The target is a DUF3077 domain-containing protein from Pseudomonas.

Target sequence: MELRPRRETGLFSLSPGTDAEALMANASEDLLSISVIACDLADDLHGSRRSVALALSRMADGVRLMVEGMLDHIEVRSVKAKP

Starting minibinder sequence: MARNRRRRRRRGEEEDEEELMEEIIEQLAKLKRAIERFEEELKGSGNGEESVKILKRIDSSVYRMVEEFREEVKEEE

Backbone model:
Amino acid sequence: MELRPRRETGLFSLSPGTDAEALMANASEDLLSISVIACDLADDLHGSRRSVALALSRMADGVRLMVEGMLDHIEVRSVKAKP
Amino acid sequence: MARNRRRRRRRGEEEDEEELMEEIIEQLAKLKRAIERFEEELKGSGNGEESVKILKRIDSSVYRMVEEFREEVKEEE
Repeated sequence: MELRPRRETGLFSLSPGTDAEALMANASEDLLSISVIACDLADDLHGSRRSVALALSRMADGVRLMVEGMLDHIEVRSVKAKP
Repeated sequence: MARNRRRRRRRGEEEDEEELMEEIIEQLAKLKRAIERFEEELKGSGNGEESVKILKRIDSSVYRMVEEFREEVKEEE
């Protein structure tokens, strides 16, 4: 059942155990995509609209960095249990 | 008020994680509102149909993230 690398699972029977680590990793990838998409959108805009699109890109990247920080925190705790 | 406690690393680690989760949710909600405002502006300007479609997809993605993060915090309560 782990041969389907999908972000969303089926609705009916799957365990609710979404790993916090997997949630953070998926969110980080999505926020990176949003940041890139917003930046591409700005290329088609001018003036204040371009500025707004670039701001959206920066906001998404800022949240991504926060998510990455949380992911790193979780990973350090896992490594600590090893030695 | 800008000064934080140096490091309460013993008992504060789980509280720091929960605090960061709530901050992330707040920032996602801010991002979602900014996307929606921009979408409405582009709709009013006429020929921004493709840009509006892009913003709608981004908005849906952010909404899903907000719901997933809220669910995670709620279960740890």

Nothing here was measured: every structure and every effect on binding is a model's prediction.

## Round 1

Q: On the binder's second helix, I54 grazes target I37, and M65 rests against target A27, D30 and L31. Should I54W with M65L bind worse than the starting design?

A: No, it should bind about as well, and the starting design stays. W54 packs against target I37 and L41, while L65 keeps methionine's partners. The added bulk at 54 brings no evident gain in this pairing.

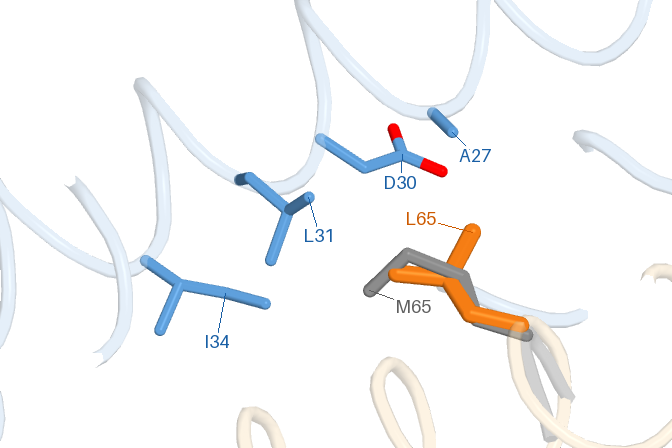
M65L beside target A27, D30, L31 and I34, with the old side chain gray, the new one orange and target residues blue. The close-ups each come from a single predicted structure, whose polar contacts are dashed; a bond that most other predictions lack is treated as absent in the text.

## Round 2

Q: Binder E14 forms a salt bridge with target R77, L55 touches target L41, and M65 meets target A27, D30 and L31. What affinity change is expected from E14Q, L55S and M65W?

A: A large predicted decrease, so none is kept. The variant cannot be placed reliably on the target. Serine may strip away a hydrophobic contact, tryptophan may crowd its site, and glutamine gives up a charge, but their effects cannot be separated.

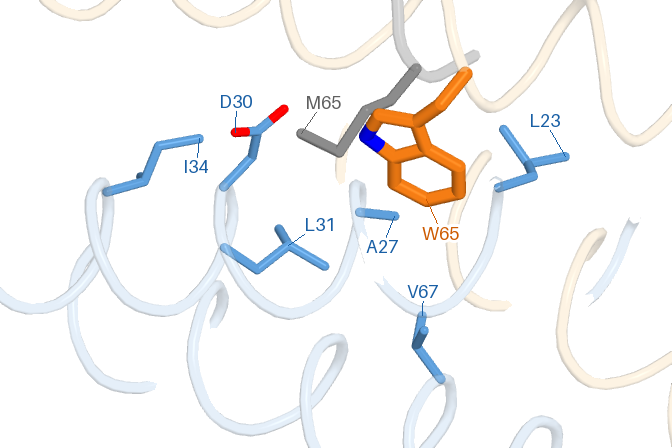
M65W laid onto the earlier pose, with target L23, A27, D30, L31, I34 and V67.

## Round 3

Q: On the binder's first helix, E17 lies against target M70 and H73 and pairs with target R77, and L20 touches target M70. Binder E76 has no steady partner. What happens to binding with E17D, L20M and E76L?

A: It is predicted to go up, and all three mutations enter the best design so far. D17 keeps target M70 and the salt bridge while hydrogen bonding to target H73. M20 reaches both target M70 and H73, L76 makes no lasting contact, and binder F69 loses target V67. A better fit around target H73 may explain the gain, though no mutation is tested alone.

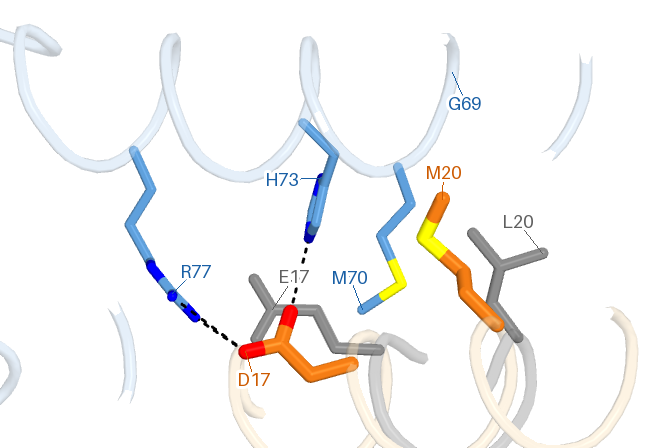
E17D and L20M near target G69, M70, H73 and R77, with the old binder laid onto the new pose.

## Round 4

Q: Binder E68 and E72, late in the second helix, both lean on target L23. Is E68A with E72D beneficial, detrimental or neutral?

A: Detrimental in the prediction, so both are dropped. A68 still meets target L23, but D72 only brushes target A20 and L23. Elsewhere, binder N47 gains a hydrogen bond to target R49, and binder F69 regains target V67. The shorter side chains probably cover the target leucine less well.

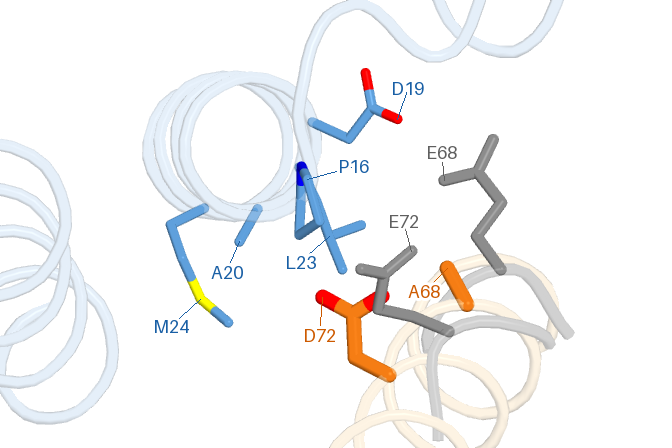
E68A and E72D with target P16, D19, A20, L23 and M24.

## Round 5

Q: Binder D17 engages target M70, H73 and R77, and binder L55 sits against target L41. How should D17N with L55Q rank against the best design so far?

A: Far below it in predicted binding, and neither is kept. No dependable pose emerges. Asparagine cannot form the salt bridge, and glutamine is a poor partner for leucine. Round 2 also made position 55 polar, which suggests, without isolating it, a need for a hydrophobic residue there.

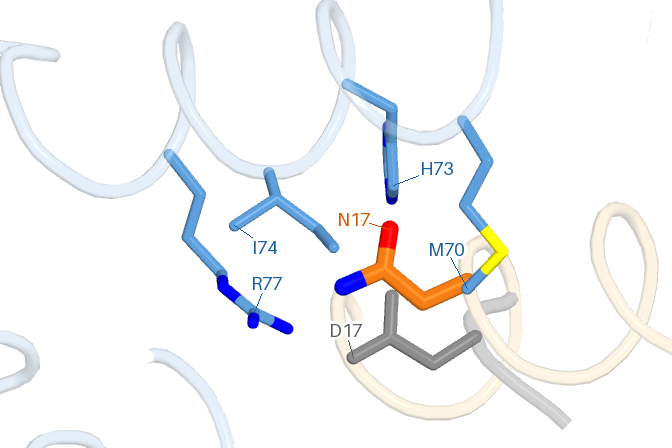
D17N laid onto the earlier pose, with target M70, H73, I74 and R77.

## Round 6

Q: In the best design so far, E13 forms salt bridges with target R77 and K80, and L42 rests on target R49. Would E13R with L42I weaken binding?

A: No, predicted binding is about the same, and the design is left as it was. R13 has no stable contact, and I42 only skims target R49. The salt bridges from position 13 appear dispensable, perhaps because water competes for such charges.

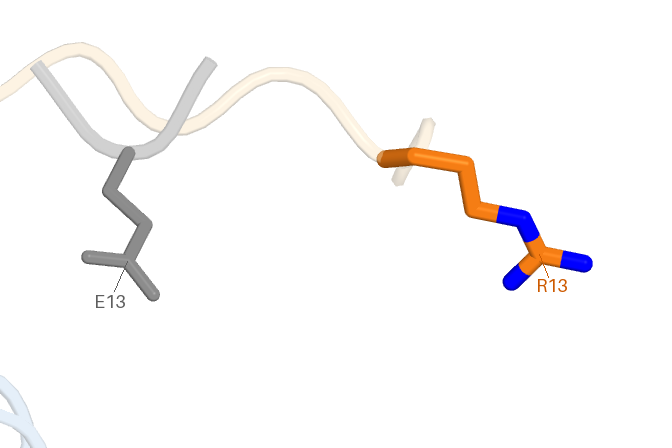
E13R, with the old binder laid onto the new pose and no target residue near enough to draw.

## Round 7

Q: Binder M20 touches target M70 and H73, E23 touches target M66, and F69 covers target L23, M24 and A27. How is affinity expected to change with M20Y, E23F and F69Y?

A: It is predicted to fall steeply, and the set is discarded. Y20 keeps target M70 and hydrogen bonds to the backbone of target M66, but loses target H73. F23 stays on target M66, while Y69 loses target L23. The rigid ring at 20 may fit less well than methionine, or the hydroxyl at 69 may be unwelcome in a nonpolar patch.

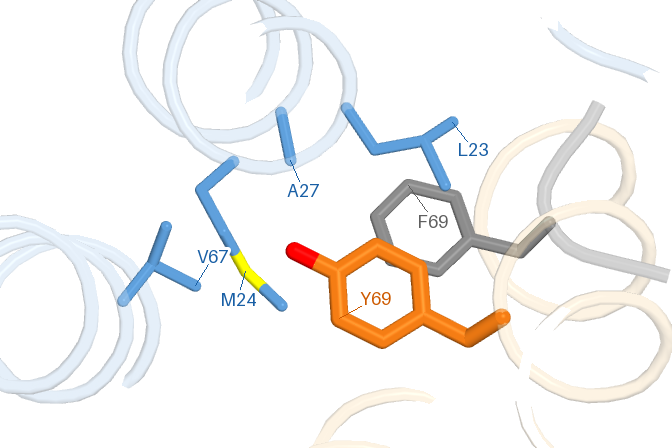
F69Y with target L23, M24, A27 and V67.

## Round 8

Q: Binder E13 pairs with target R77 and K80, M21 packs against target M24 and M70, and loop residue S45 grazes target R49. Which label suits E13D, M21D and S45T together: beneficial, detrimental or neutral?

A: Strongly detrimental, as modelled, so none carries forward. D13 loses its partners, D21 hardly reaches the two target methionines, and binder M20 leaves target H73. T45 settles against target R49. Since round 6 tolerated losing the contacts at 13, the likeliest cause is the short, charged aspartate in the hydrophobic site at 21.

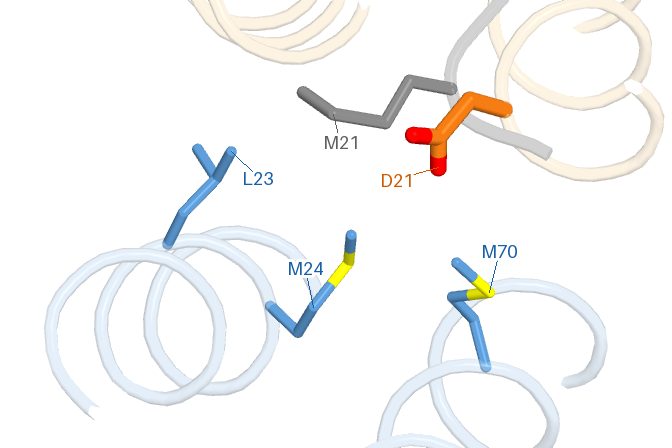
M21D with target L23, M24 and M70.

## Round 9

Q: Midway along the binder's first helix, I24 contacts target M66, V67 and M70, and binder L31 contacts target M59 and A60. Where should I24L with L31I rank against the best design so far?

A: Far lower in computed binding, and both are set aside. L24 loses target M70, and I31 trades target A60 for V63. Binder D17 also loses target M70, and binder E41 loses its salt bridge to target R49. Leucine and isoleucine differ only in branching, so this surface seems to demand a particular shape at one or both positions.

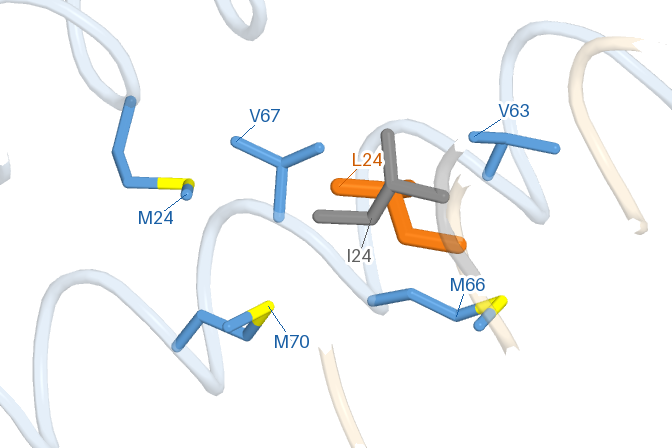
I24L with target M24, V63, M66, V67 and M70.

## Round 10

Q: Binder A34 touches target M59, and binder E68 touches target L23. Should A34S with E68L bind less well than the best design so far?

A: No, it is expected to bind similarly, and the design is unchanged. Both new residues keep the old partners. Serine is presumably small enough to stand in for alanine, and position 68 does not seem to need its charge.

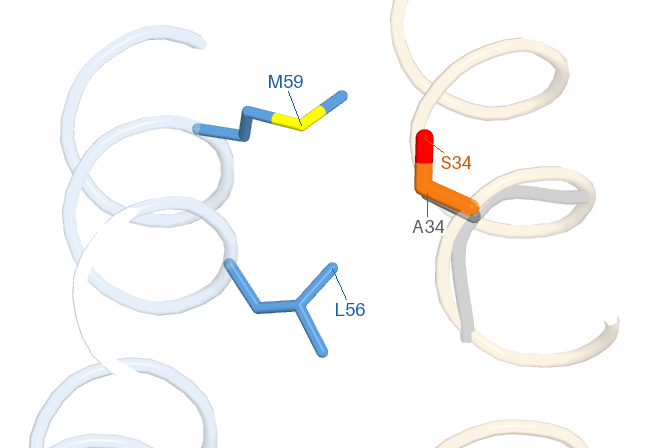
A34S with target L56 and M59.

## Round 11

Q: Binder E13 pairs with target R77 and K80, S45 brushes target R49, and S61 lightly touches target D30 and I34. What change in affinity should follow E13V, S45R and S61A?

A: None to speak of is predicted, and they are not adopted. V13 touches target R77 without a salt bridge, and A61 grazes only target I34. R45 packs against target R49, bringing like charges together. A flexible loop open to solvent might soften that repulsion.

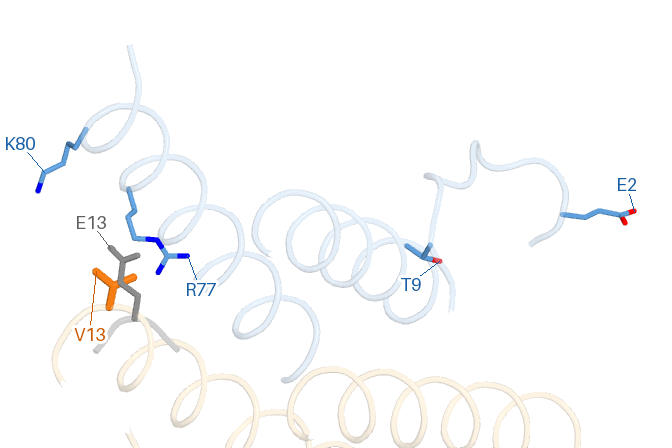
E13V with target E2, T9, R77 and K80.

## Round 12

Q: Binder K30 skims target M59, binder L31 packs against target M59 and A60, and binder I54 grazes target I37 and L41. What do K30R, L31I and I54E do to binding?

A: Predicted binding drops sharply, so all are dropped. R30 remains marginal, and E54 puts a charged side chain against target L41. As in round 9, I31 shifts from target A60 to V63, and binder E41 loses its salt bridge to target R49. The repeat makes L31I the leading suspect, although E54 may contribute.

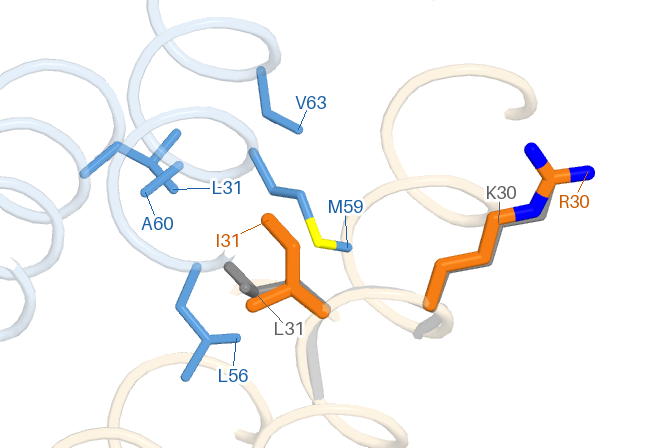
L31I and K30R with target L31, L56, M59, A60 and V63.

## Round 13

Q: Binder R10 has no steady contact, while F38, late in the first helix, spans target L45, R49, V52, A53 and L56. Would you call R10T with F38L beneficial, detrimental or neutral?

A: Neutral, by prediction, and neither is retained. T10 also lacks a partner, and L38 keeps everything except target L45. Leucine apparently fills enough of this largely hydrophobic patch to replace the ring.

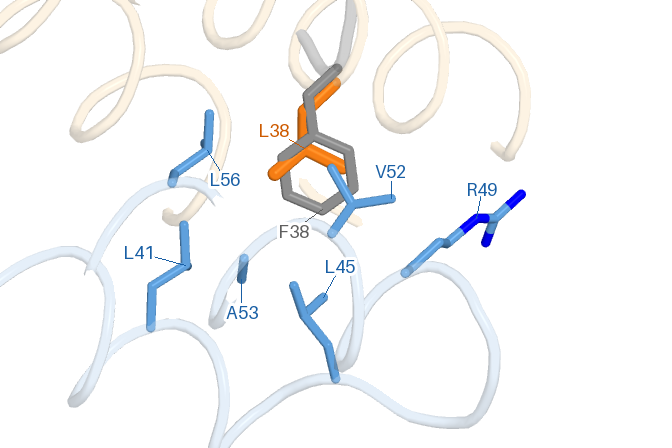
F38L with target L41, L45, R49, V52, A53 and L56.

## Round 14

Q: Binder Q27 lies against target M66, and F38 covers the patch from target L45 to L56. How does Q27A with F38L compare with the best design so far?

A: Level in predicted binding, so nothing changes. A27 touches target V63 and M66, and L38 holds target V52, A53 and L56. Binder L42 picks up target L45, and binder F69 picks up target V67. Small packing adjustments may offset the lost bulk.

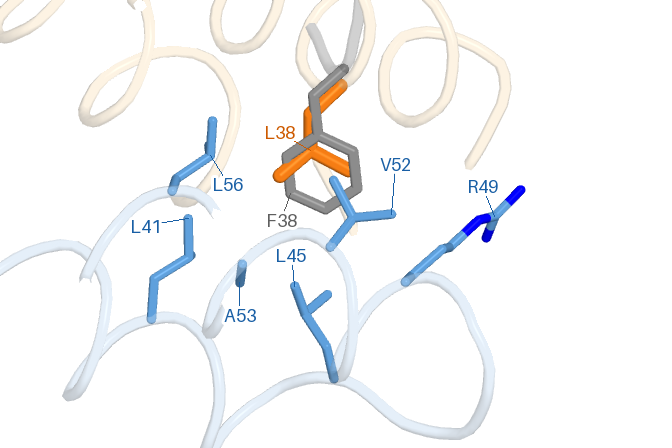
F38L shown among target L41, L45, R49, V52, A53 and L56.

## Round 15

Q: Binder E13 bridges to target R77 and K80, and E23 rests on target M66. Is E13R with E23M likely to bind worse than the best design so far?

A: No, modelled binding is much the same, and the pair is not kept. R13 touches target R77 with no salt bridge, and M23 stays on target M66. Charge reversal at 13 is again tolerated, and a more hydrophobic residue at 23 offers no apparent advantage.

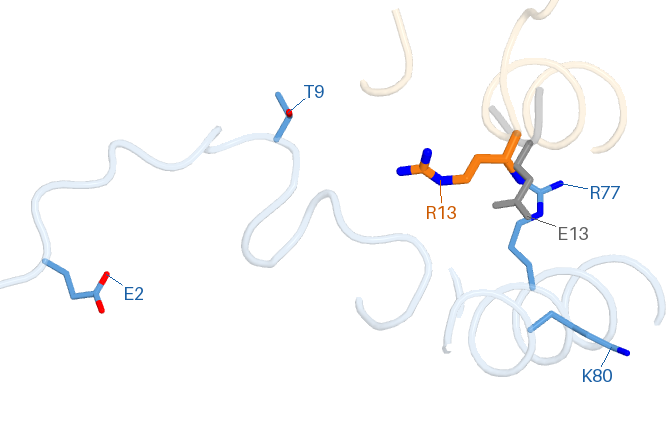
E13R with target E2, T9, R77 and K80.

## Round 16

Q: Binder R10 lacks a stable partner, and E13, a turn away, pairs with target R77 and K80. What is the expected effect of R10M and E13Y on affinity?

A: Essentially none is predicted, and the design stands. M10 makes no lasting contact, while Y13 lies against target A20 instead. This stretch of the first helix probably contributes little, given how varied its tolerated residues are.

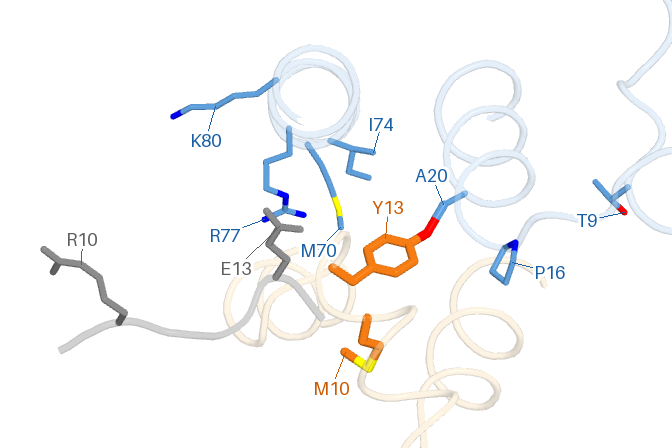
E13Y and R10M with target T9, P16, A20, M70, I74, R77 and K80.

## Round 17

Q: Binder Q27 touches target M66, I35 touches target L56, and S45 just reaches target R49. How does binding respond to Q27A, I35V and S45D?

A: It is predicted to stay put, so none is taken up. A27 meets target V63 and M66, V35 keeps target L56, and D45 forms a salt bridge with target R49. That bridge may be worth little, or it may be offset by the smaller side chain at 35.

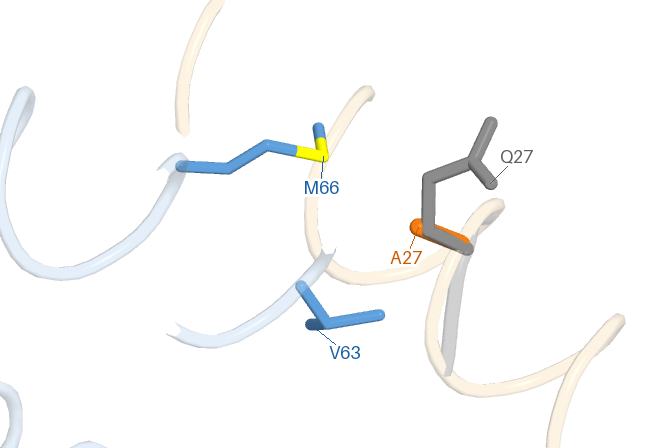
Q27A with target V63 and M66.

## Round 18

Q: Binder E49, at the start of the second helix, has no steady contact, and M65 meets target A27, D30 and L31. Does E49P with M65L count as beneficial, detrimental or neutral?

A: Neutral in the model, and the design remains as before. P49 has no partner either, and L65 keeps all three, as in round 1. Proline is often tolerated in a helix's first turn, which may explain its harmlessness here.

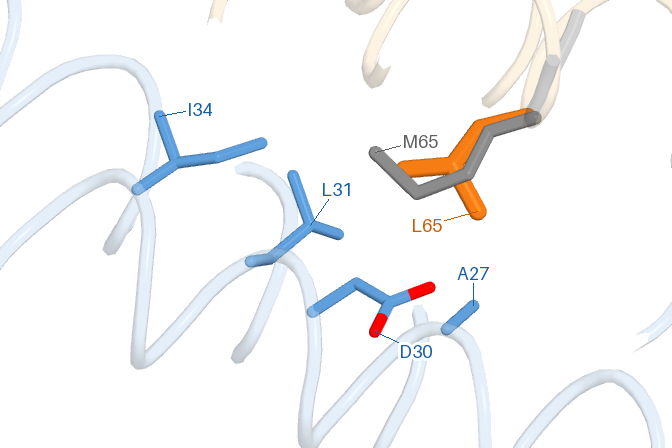
M65L with target A27, D30, L31 and I34.

## Round 19

Q: Binder L42 leans on target R49, and at the other end of the interface binder E72 leans on target L23. How should L42M with E72R rank against the best design so far?

A: Above it in predicted binding, and both mutations are kept. M42 stays on target R49. R72 retains target L23 and adds a hydrogen bond to the backbone of target P16, in a loop, while binder E68 loses target L23. Arginine's long reach and hydrogen bond donors plausibly help, but the flexible methionine may share the credit.

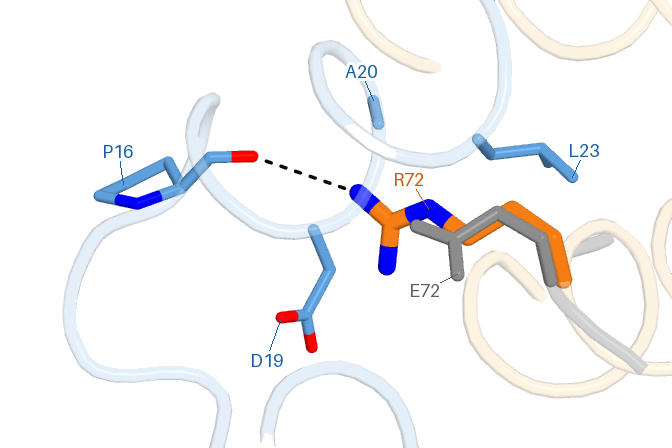
E72R with target P16, D19, A20 and L23.

## The final design

The best design overall carries E17D, L20M and E76L from round 3, and L42M and E72R from round 19. It is predicted to bind better than the start, with a confidently modelled interface.

Final sequence: MARNRRRRRRRGEEEDDEEMMEEIIEQLAKLKRAIERFEEEMKGSGNGEESVKILKRIDSSVYRMVEEFRERVKELE

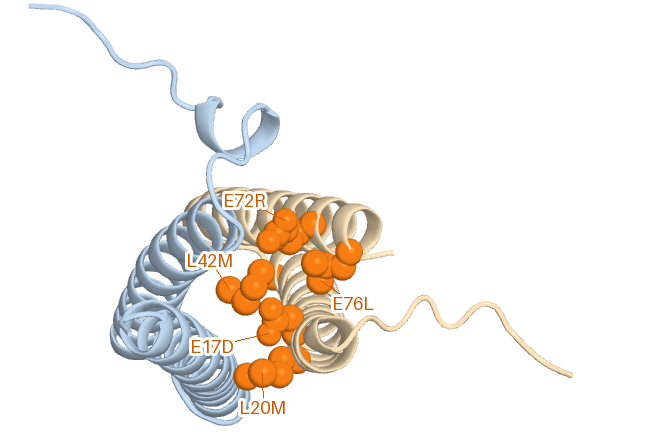
The whole final complex, with the target pale blue, the binder pale orange and side chains that differ from the start as orange spheres.

## What the target wants

The predictions favor a hydrophobic face spread over two binder helices. On the first, M21, I24, L28 and L31 cover target M24, L31 and the stretch from target M59 to M70, while binder I35 and F38 meet the patch around target L56. On the second, L55 and I58 cover target I34, I37 and L41, and binder M65 and F69 flank target A27. Leucine appears acceptable at binder positions 38 and 65, as do valine at 35, alanine at 27 and serine at 34.

Around that face, the predictions favor aspartate at binder position 17 for target H73 and R77, methionines at 20 and 42, and arginine at 72 to reach the backbone of target P16. These arrived in groups, so their individual worth is uncertain. Salt bridges from binder positions 13 and 45 seem to add little.

The changes to avoid, each inferred from combined mutations, are polar residues at binder position 55, a charge at 21, altered branching at 31 and possibly 24, and shortening 68 and 72 together. Tryptophan at 65, glutamate at 54, asparagine at 17 and the combination of M20Y, E23F and F69Y also appear only in variants with much weaker predicted binding.